# Shaping a nanobody against ribosomal protein uS8

The target was bacterial small ribosomal subunit protein uS8: MPMTDPIADLLVRIQSGSHRGFEKIDVPASRMKVGLVRILKAEGFIANYKVMEDARKHPSIRIYLKYAGVRQEVIQGVRRISKPGLRIYRPYGAFSKRGDAGAVTIVSTPKGLLTDRQAFQAKVGGELLCQVW

The starting binder was a nanobody: EVQLVESGGGLVQAGGFLRLSCELRGSTSIFPSDAWFRQAPGKEREFVAGMGDSTLYAEFVKGRFTISRDNAKSTVYLQMSSLKPEDTAIYFCARLDPGFLNILPEDYDYWGRGTQVTVSS

A model of the two together, with the target as the first chain:
Amino acid sequence: MPMTDPIADLLVRIQSGSHRGFEKIDVPASRMKVGLVRILKAEGFIANYKVMEDARKHPSIRIYLKYAGVRQEVIQGVRRISKPGLRIYRPYGAFSKRGDAGAVTIVSTPKGLLTDRQAFQAKVGGELLCQVW
Amino acid sequence: EVQLVESGGGLVQAGGFLRLSCELRGSTSIFPSDAWFRQAPGKEREFVAGMGDSTLYAEFVKGRFTISRDNAKSTVYLQMSSLKPEDTAIYFCARLDPGFLNILPEDYDYWGRGTQVTVSS
């Protein structure tokens, strides 16, 4: 039942692939998933990504995983915060200018898909989607 | 190579109307987000309006501007009405491709050279 929560599925695949030492993983694409992956690349958690078509002409994301050294995943953990059955919202004052040390929270806001640091700077709250560290 | 070409800027009196166009050339897009930004002299570039799966407007716009898209022409428009002297700025179109729409100029991948809009009092 992996399609019940596509964000949770994405996070699990990235974490599992990183733990297993894979160079890359492929996941079905959506605008939300691409937005998340784009933030993860910008924040240094993955090496790169590429949006392409799979063999059936469906959009896919190839995610190139990042390692700090031999057997050293860059991603230490992932957490799905808001779930389809239980949405979690926070005002911008709940975030900090610097964010949590080493962690990134991704927030869906009226001003777009932002990190907790960006949401603080834009003075906007939103739905907490996930956290990666 | 992606090119964004703005047109439609100019001098207009306060209360007037102007329509900006942005032609997106050489782009192969999957999940694009397109936006208009503006920059007045001595100020930072600021978000005006954007379009991805839905639209987003800066608070100062409040019904005066409308973003639209003609996919057949690969063109994004900004219809501006009730123009004020403080709307005077260089207007830039930008594309975030692929990605989710947001107000942060640093997230956008491609930029036009801009078109000047001057609103006289």

The site on the target included helical residues R31, M32, V34, R38 and Q118, strand residues V51, P59, L113 and L114, and loop residues K111 and G112. Numbering runs sequentially along each chain, without an antibody scheme. All structures and binding outcomes were computed, and none was tested by experiment.

Each step made two mutations in the parent, the best binder up to that point.

## CDR1 and the arginine-bearing helix

Step 1, F31→L with G52→L, was predicted to strongly disfavor complex formation. The binder's F31 in CDR1 had packed against target A29, S30, R31, V34 and P59, while G52 in CDR2 only grazed target R31. The variant had no reliable docked position. Leucine may have covered less surface than the ring, or crowded the glycine's place.

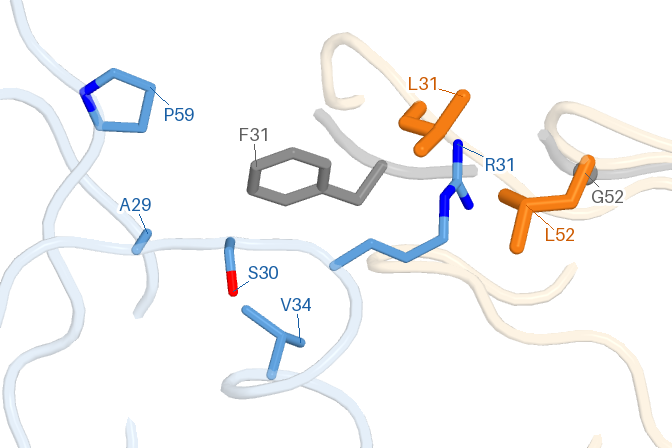
F31→L and G52→L, laid onto the parent's pose, near target A29, S30, R31, V34 and P59, with old side chains gray, new ones orange and target residues blue. Throughout, dashed lines are the polar contacts of just the one model drawn; the text counts only contacts that most of the models share.

After step 2, P98→L with D109→S, modelled binding moved sharply downward. In CDR3, P98 had rested on target V34 and V51 and hydrogen-bonded through its backbone to target R38, with which D109 formed a salt bridge. Losing proline's rigidity, the negative charge or both could explain why no clear pose emerged.

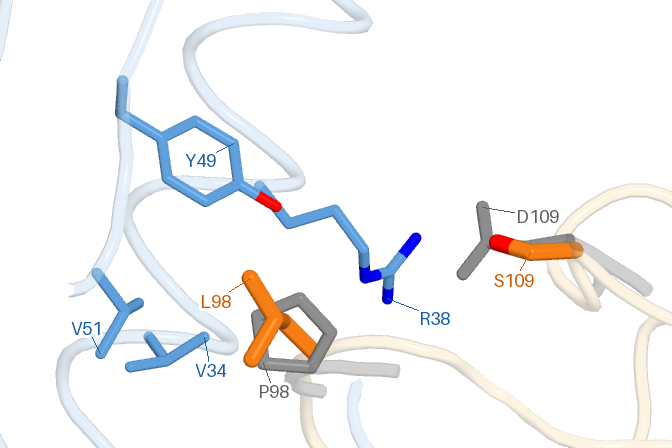
P98→L and D109→S near target V34, R38, Y49 and V51.

Step 3, F31→A with L96→N, was a large predicted regression from the parent. Alanine removed the CDR1 ring, and asparagine put a polar amide where the binder's L96 had lain against target R38. Both reduced nonpolar surface, a plausible reason that the complex could not be modelled with confidence.

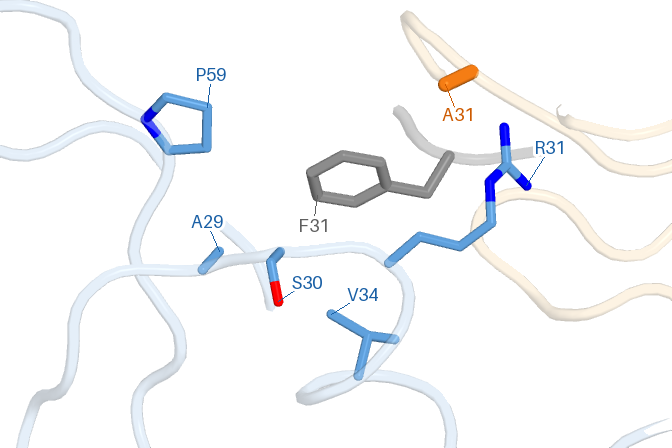
F31→A, laid onto the parent's pose, near target A29, S30, R31, V34 and P59.

Step 4, F31→T with S33→F, yielded a binder expected to grip far less firmly. Small, polar threonine probably could not replace the ring, and phenylalanine added bulk where the binder's S33 had hydrogen-bonded to target R31. The binding position became uncertain.

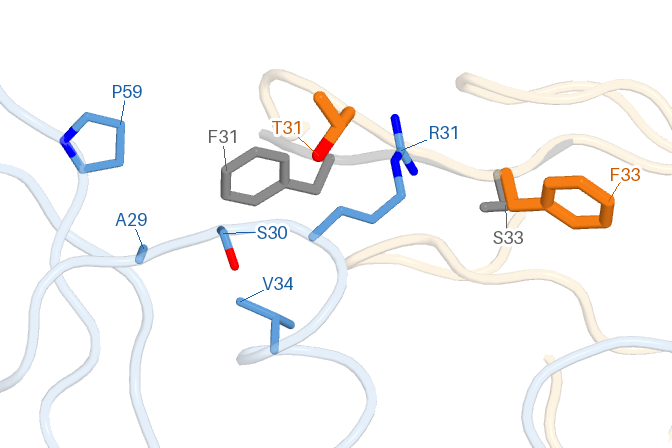
F31→T and S33→F, laid onto the parent's pose, near target A29, S30, R31, V34 and P59.

## CDR3 from R38 to the K111 loop

In step 5, L96→I with N102→D probably left the binder much weaker, according to the model. Isoleucine moved a branch closer to the backbone beside target R38, and aspartate introduced charge where the binder's N102 had packed against target G112. With no trustworthy pose, neither could be singled out.

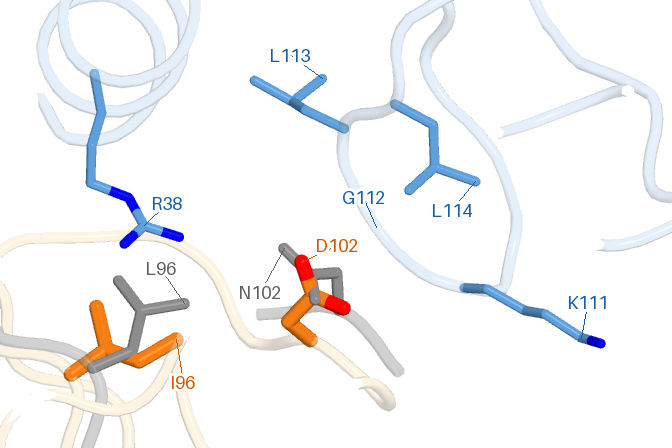
N102→D and L96→I near target R38, K111, G112, L113 and L114.

Step 6, L96→V with D97→E, was predicted to disfavor the complex heavily. Valine still packed against target R38, but glutamate lost the marginal contact that D97 had made there. The binder's P98 also lost its backbone hydrogen bond to that arginine, suggesting that the loop had shifted.

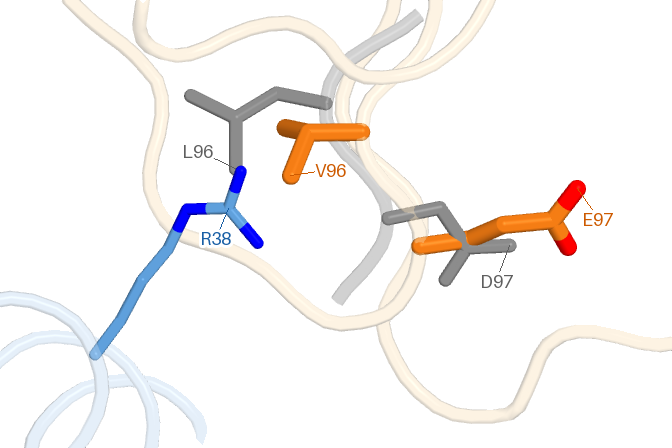
L96→V and D97→E beside target R38.

With step 7, I103→T and L104→M, computed binding fell steeply. The binder's I103 had packed against target K111 and shared a backbone hydrogen bond with it, while L104 lay on target L114 and Q118. No dependable pose remained. Threonine may have been too polar for the lysine's hydrocarbon stem, though its effect was not isolated.

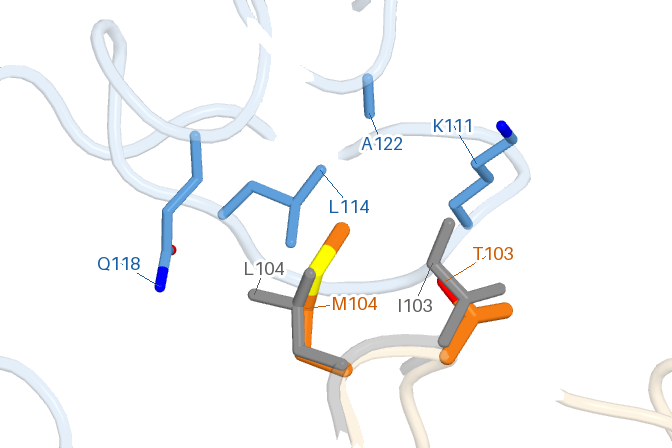
L104→M and I103→T near target K111, L114, Q118 and A122.

## Contacts around R31, K111 and L113

Step 8, P32→Y with L56→I, was a predicted improvement on the parent. Y32 kept proline's backbone hydrogen bond to target R31, and I56 in CDR2 packed against target K111 as leucine had. The binder's I30 lost contact with target V51, so the contacts did not explain the gain. Both mutations were carried forward.

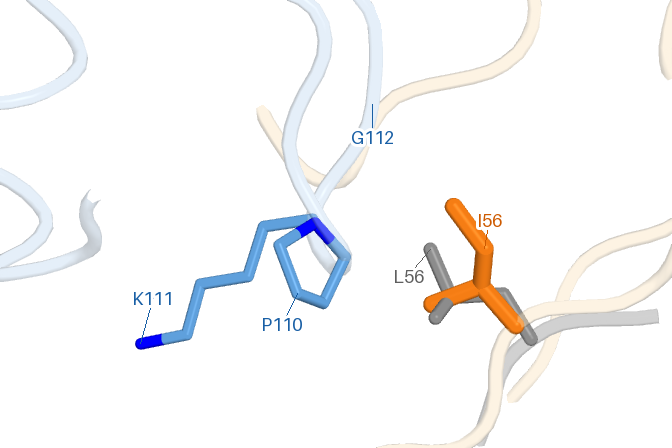
L56→I near target P110, K111 and G112.

Step 9, F31→I with L101→G, gave a binder with a far looser predicted grip and no settled pose. The parent's F31 ring, which now also reached target V51, gave way to a smaller, branched side chain. The binder's L101 had only brushed target G112 and L113, but glycine may have made CDR3 too flexible.

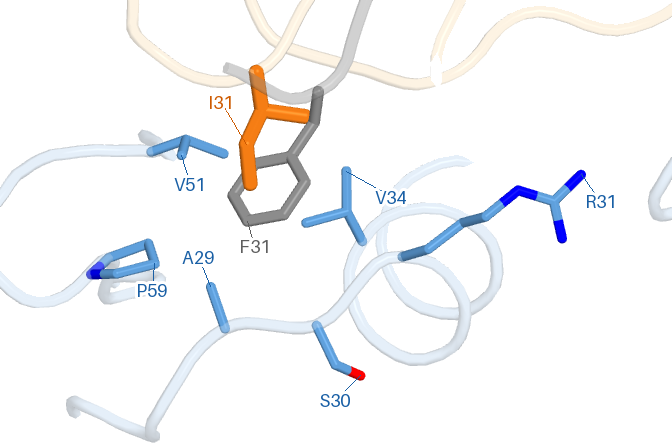
F31→I near target A29, S30, R31, V34, V51 and P59.

In step 10, F100→Q with L104→Q left the binder much less tightly bound in the model. F100 had packed against target R31, M32 and L113, and L104 against target L114 and Q118. Polar amides were presumably poor partners for these partly hydrophobic surfaces, and no convincing complex formed.

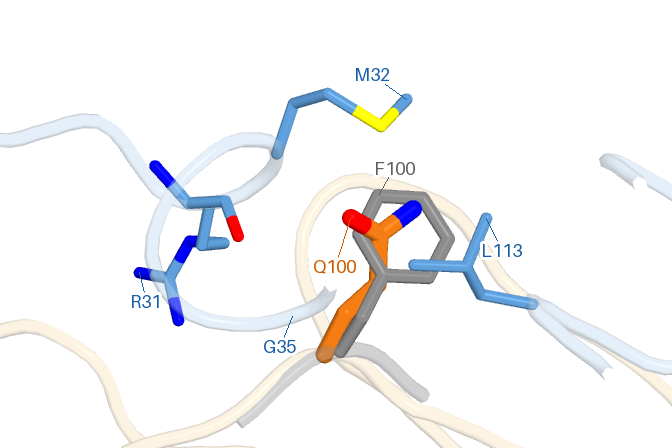
F100→Q near target R31, M32, G35 and L113.

Step 11, F100→Y with L104→M, was predicted to favor complex formation. Tyrosine preserved the ring's contacts, while the longer methionine kept target L114 and Q118 and reached Q121. Elsewhere, the binder's L101 gained a backbone hydrogen bond with target L113, N102 packed against target L114, and D107 hydrogen-bonded to target Q118. CDR3 appeared to sit more closely, and this variant became the parent.

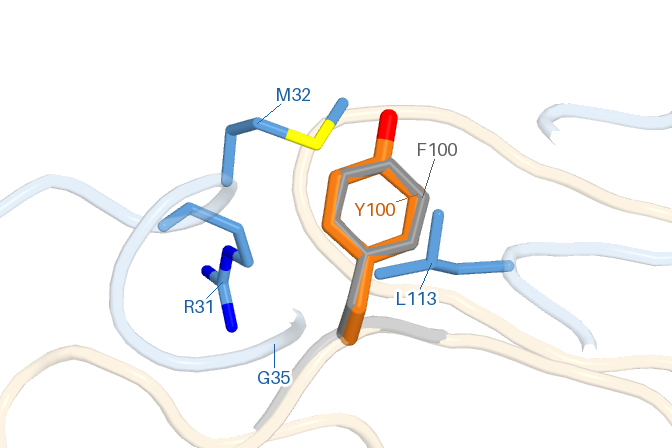
F100→Y near target R31, M32, G35 and L113.

After step 12, I103→V with M104→L, modelled binding stayed about level. Valine kept both interactions with target K111, whereas leucine fell short of target Q121. The binder's D107 traded its bond to target Q118 for a salt bridge with target R38, and P98 and N102 lost packing against target Y49 and L114, respectively. Gains and losses may have balanced, and the parent was retained.

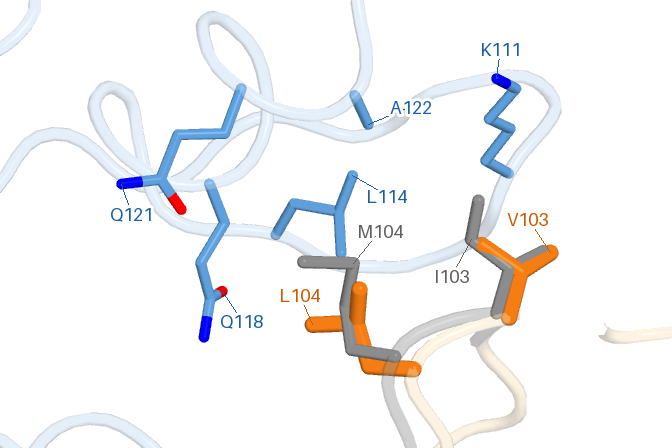
M104→L and I103→V near target K111, L114, Q118, Q121 and A122.

Step 13, G99→R with Y100→S, was a severe computed regression, with no credible pose. The binder's G99 had hydrogen-bonded through its backbone to target R31, so arginine there risked both crowding and charge repulsion. Serine meanwhile removed the ring that had covered target M32 and L113.

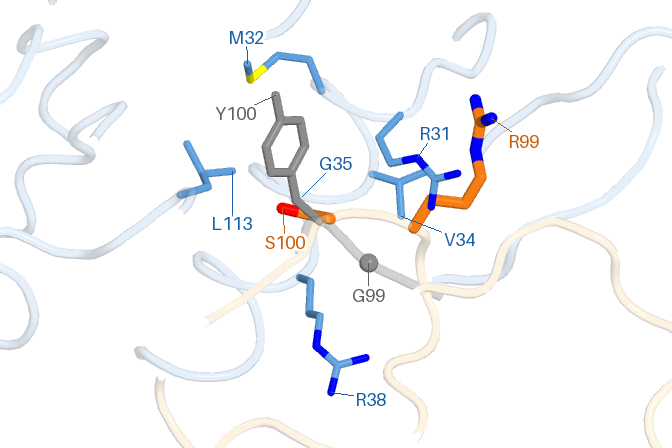
Y100→S and G99→R, laid onto the parent's pose, near target R31, M32, V34, G35, R38 and L113.

## CDR1 and CDR3 across the site

Step 14, Y32→F with I103→Q, produced a binder expected to hold on far less firmly. F32 kept the backbone bond to target R31, and Q103 kept both interactions with target K111. However, the binder's I56 lost its packing on target K111, L101 its backbone bond to target L113, and M104 its packing on target Q118. Glutamine may have unsettled its neighbors, although the missing tyrosine hydroxyl could also have mattered.

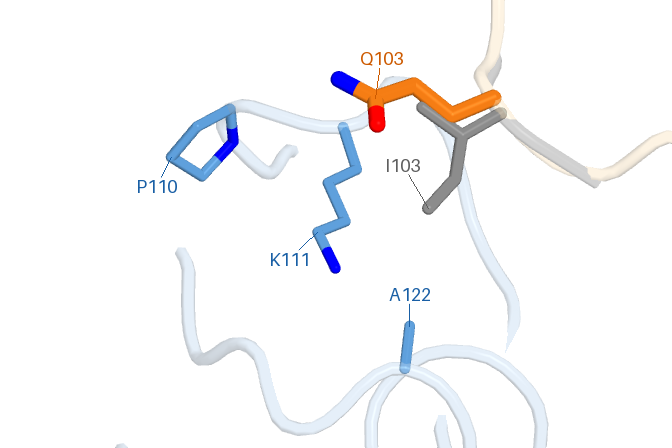
I103→Q near target P110, K111 and A122.

In step 15, F31→N with D109→E probably weakened binding greatly, as modelled. Asparagine replaced the broad CDR1 ring with a small amide. Glutamate kept the charge that had paired with target R38 but lengthened its reach. The pose was again unresolved, as with every other replacement of the binder's F31.

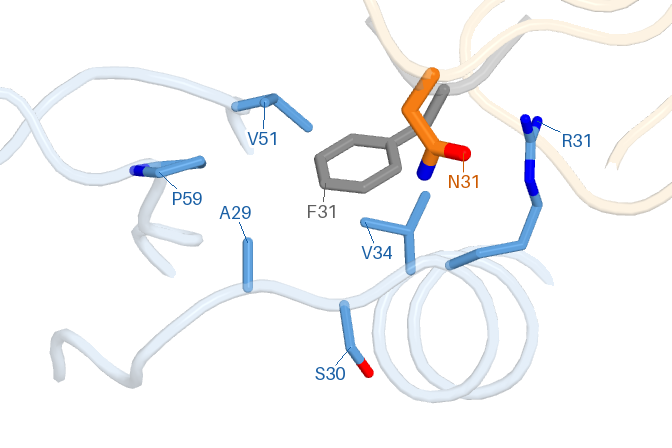
F31→N, laid onto the parent's pose, near target A29, S30, R31, V34, V51 and P59.

Step 16, S33→V with I103→V, was predicted to favor the complex. V33 gave up serine's hydrogen bond and barely met target R31, while V103 preserved the packing and backbone bond at target K111. The contacts offered no explanation for the gain, but showed that the serine bond was dispensable here. Both valines entered the new parent.

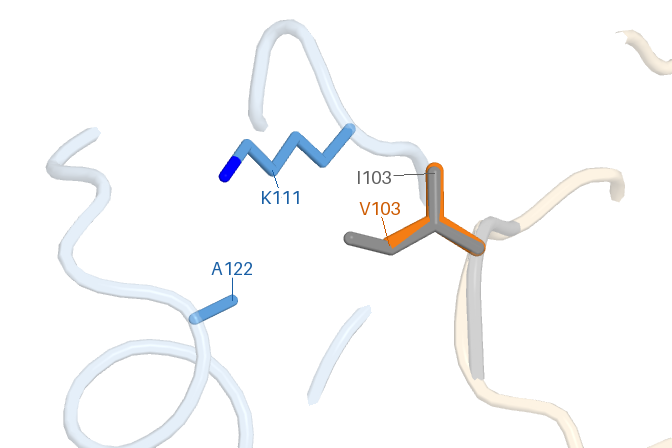
I103→V near target K111 and A122.

## The ring beside M32 and L113

With step 17, T55→P and Y100→F, computed binding moved downward. Neither residue at binder position 55 made lasting contact with the target, and phenylalanine kept the packing on target R31, M32 and L113. The binder's I56 lost contact with target K111, perhaps because the adjacent proline reshaped CDR2.

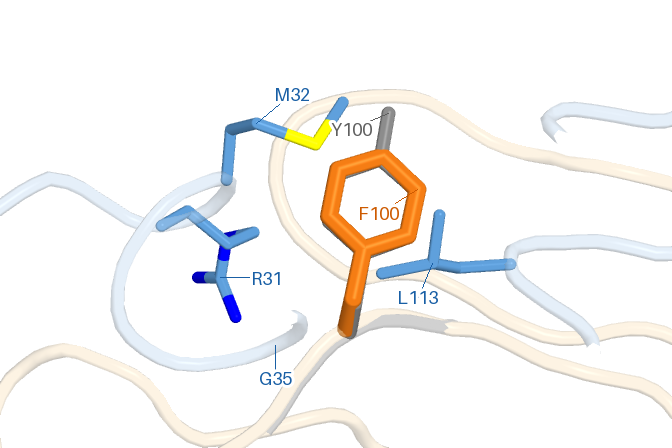
Y100→F near target R31, M32, G35 and L113.

Step 18, Y100→F with N102→L, was a major predicted regression and gave no reliable pose. The binder's N102 had packed against target G112 and L114. Since phenylalanine at 100 had allowed docking in other designs, leucine was the likelier cause, possibly because the loop needed asparagine's shape or polarity.

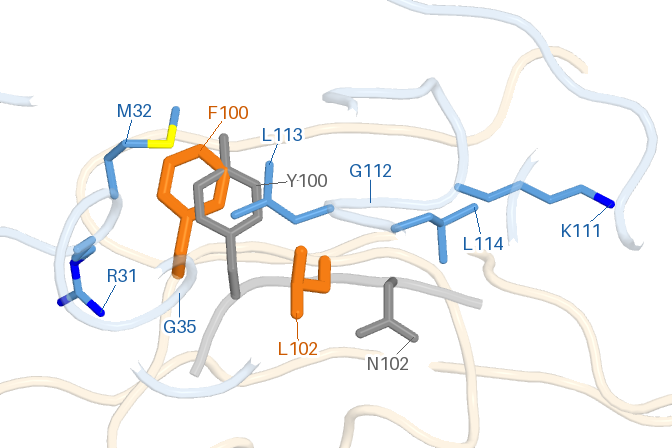
Y100→F and N102→L near target R31, M32, G35, K111, G112, L113 and L114.

## What the target asks of a binder

The best design came from step 16 and carried P32→Y, S33→V, L56→I, F100→Y, I103→V and L104→M. Its interface was confidently modelled, and its predicted binding was far better than that of the starting nanobody.

Its sequence was: EVQLVESGGGLVQAGGFLRLSCELRGSTSIFYVDAWFRQAPGKEREFVAGMGDSTIYAEFVKGRFTISRDNAKSTVYLQMSSLKPEDTAIYFCARLDPGYLNVMPEDYDYWGRGTQVTVSS

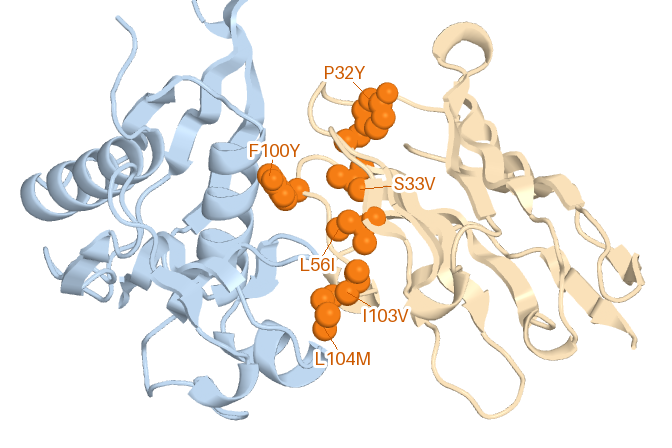
The whole final complex, with the target pale blue, the binder pale orange and side chains that differ from the start shown as orange spheres.

The predictions favored two aromatic anchors on the binder: F31 over target V34, V51 and P59, and a ring at 100, tyrosine in the best design, against target R31, M32 and L113. Target R31 was held by the binder's D53 salt bridge and the backbone at 31, 32 and 99. Target R38 was met by the binder's L96, P98, D107 and negatively charged D109.

Across the site, the predictions favored aliphatic side chains at binder positions 56 and 103 against target K111, asparagine at 102, and methionine or leucine at 104 over target L114 and Q118. Backbone hydrogen bonds from binder positions 101 and 103 fastened CDR3 to target L113 and K111.

Because mutations came in pairs, individual preferences remained inferences. The predictions nonetheless argued against removing either ring, placing polar residues at 103, or disturbing L96, P98, G99 and N102.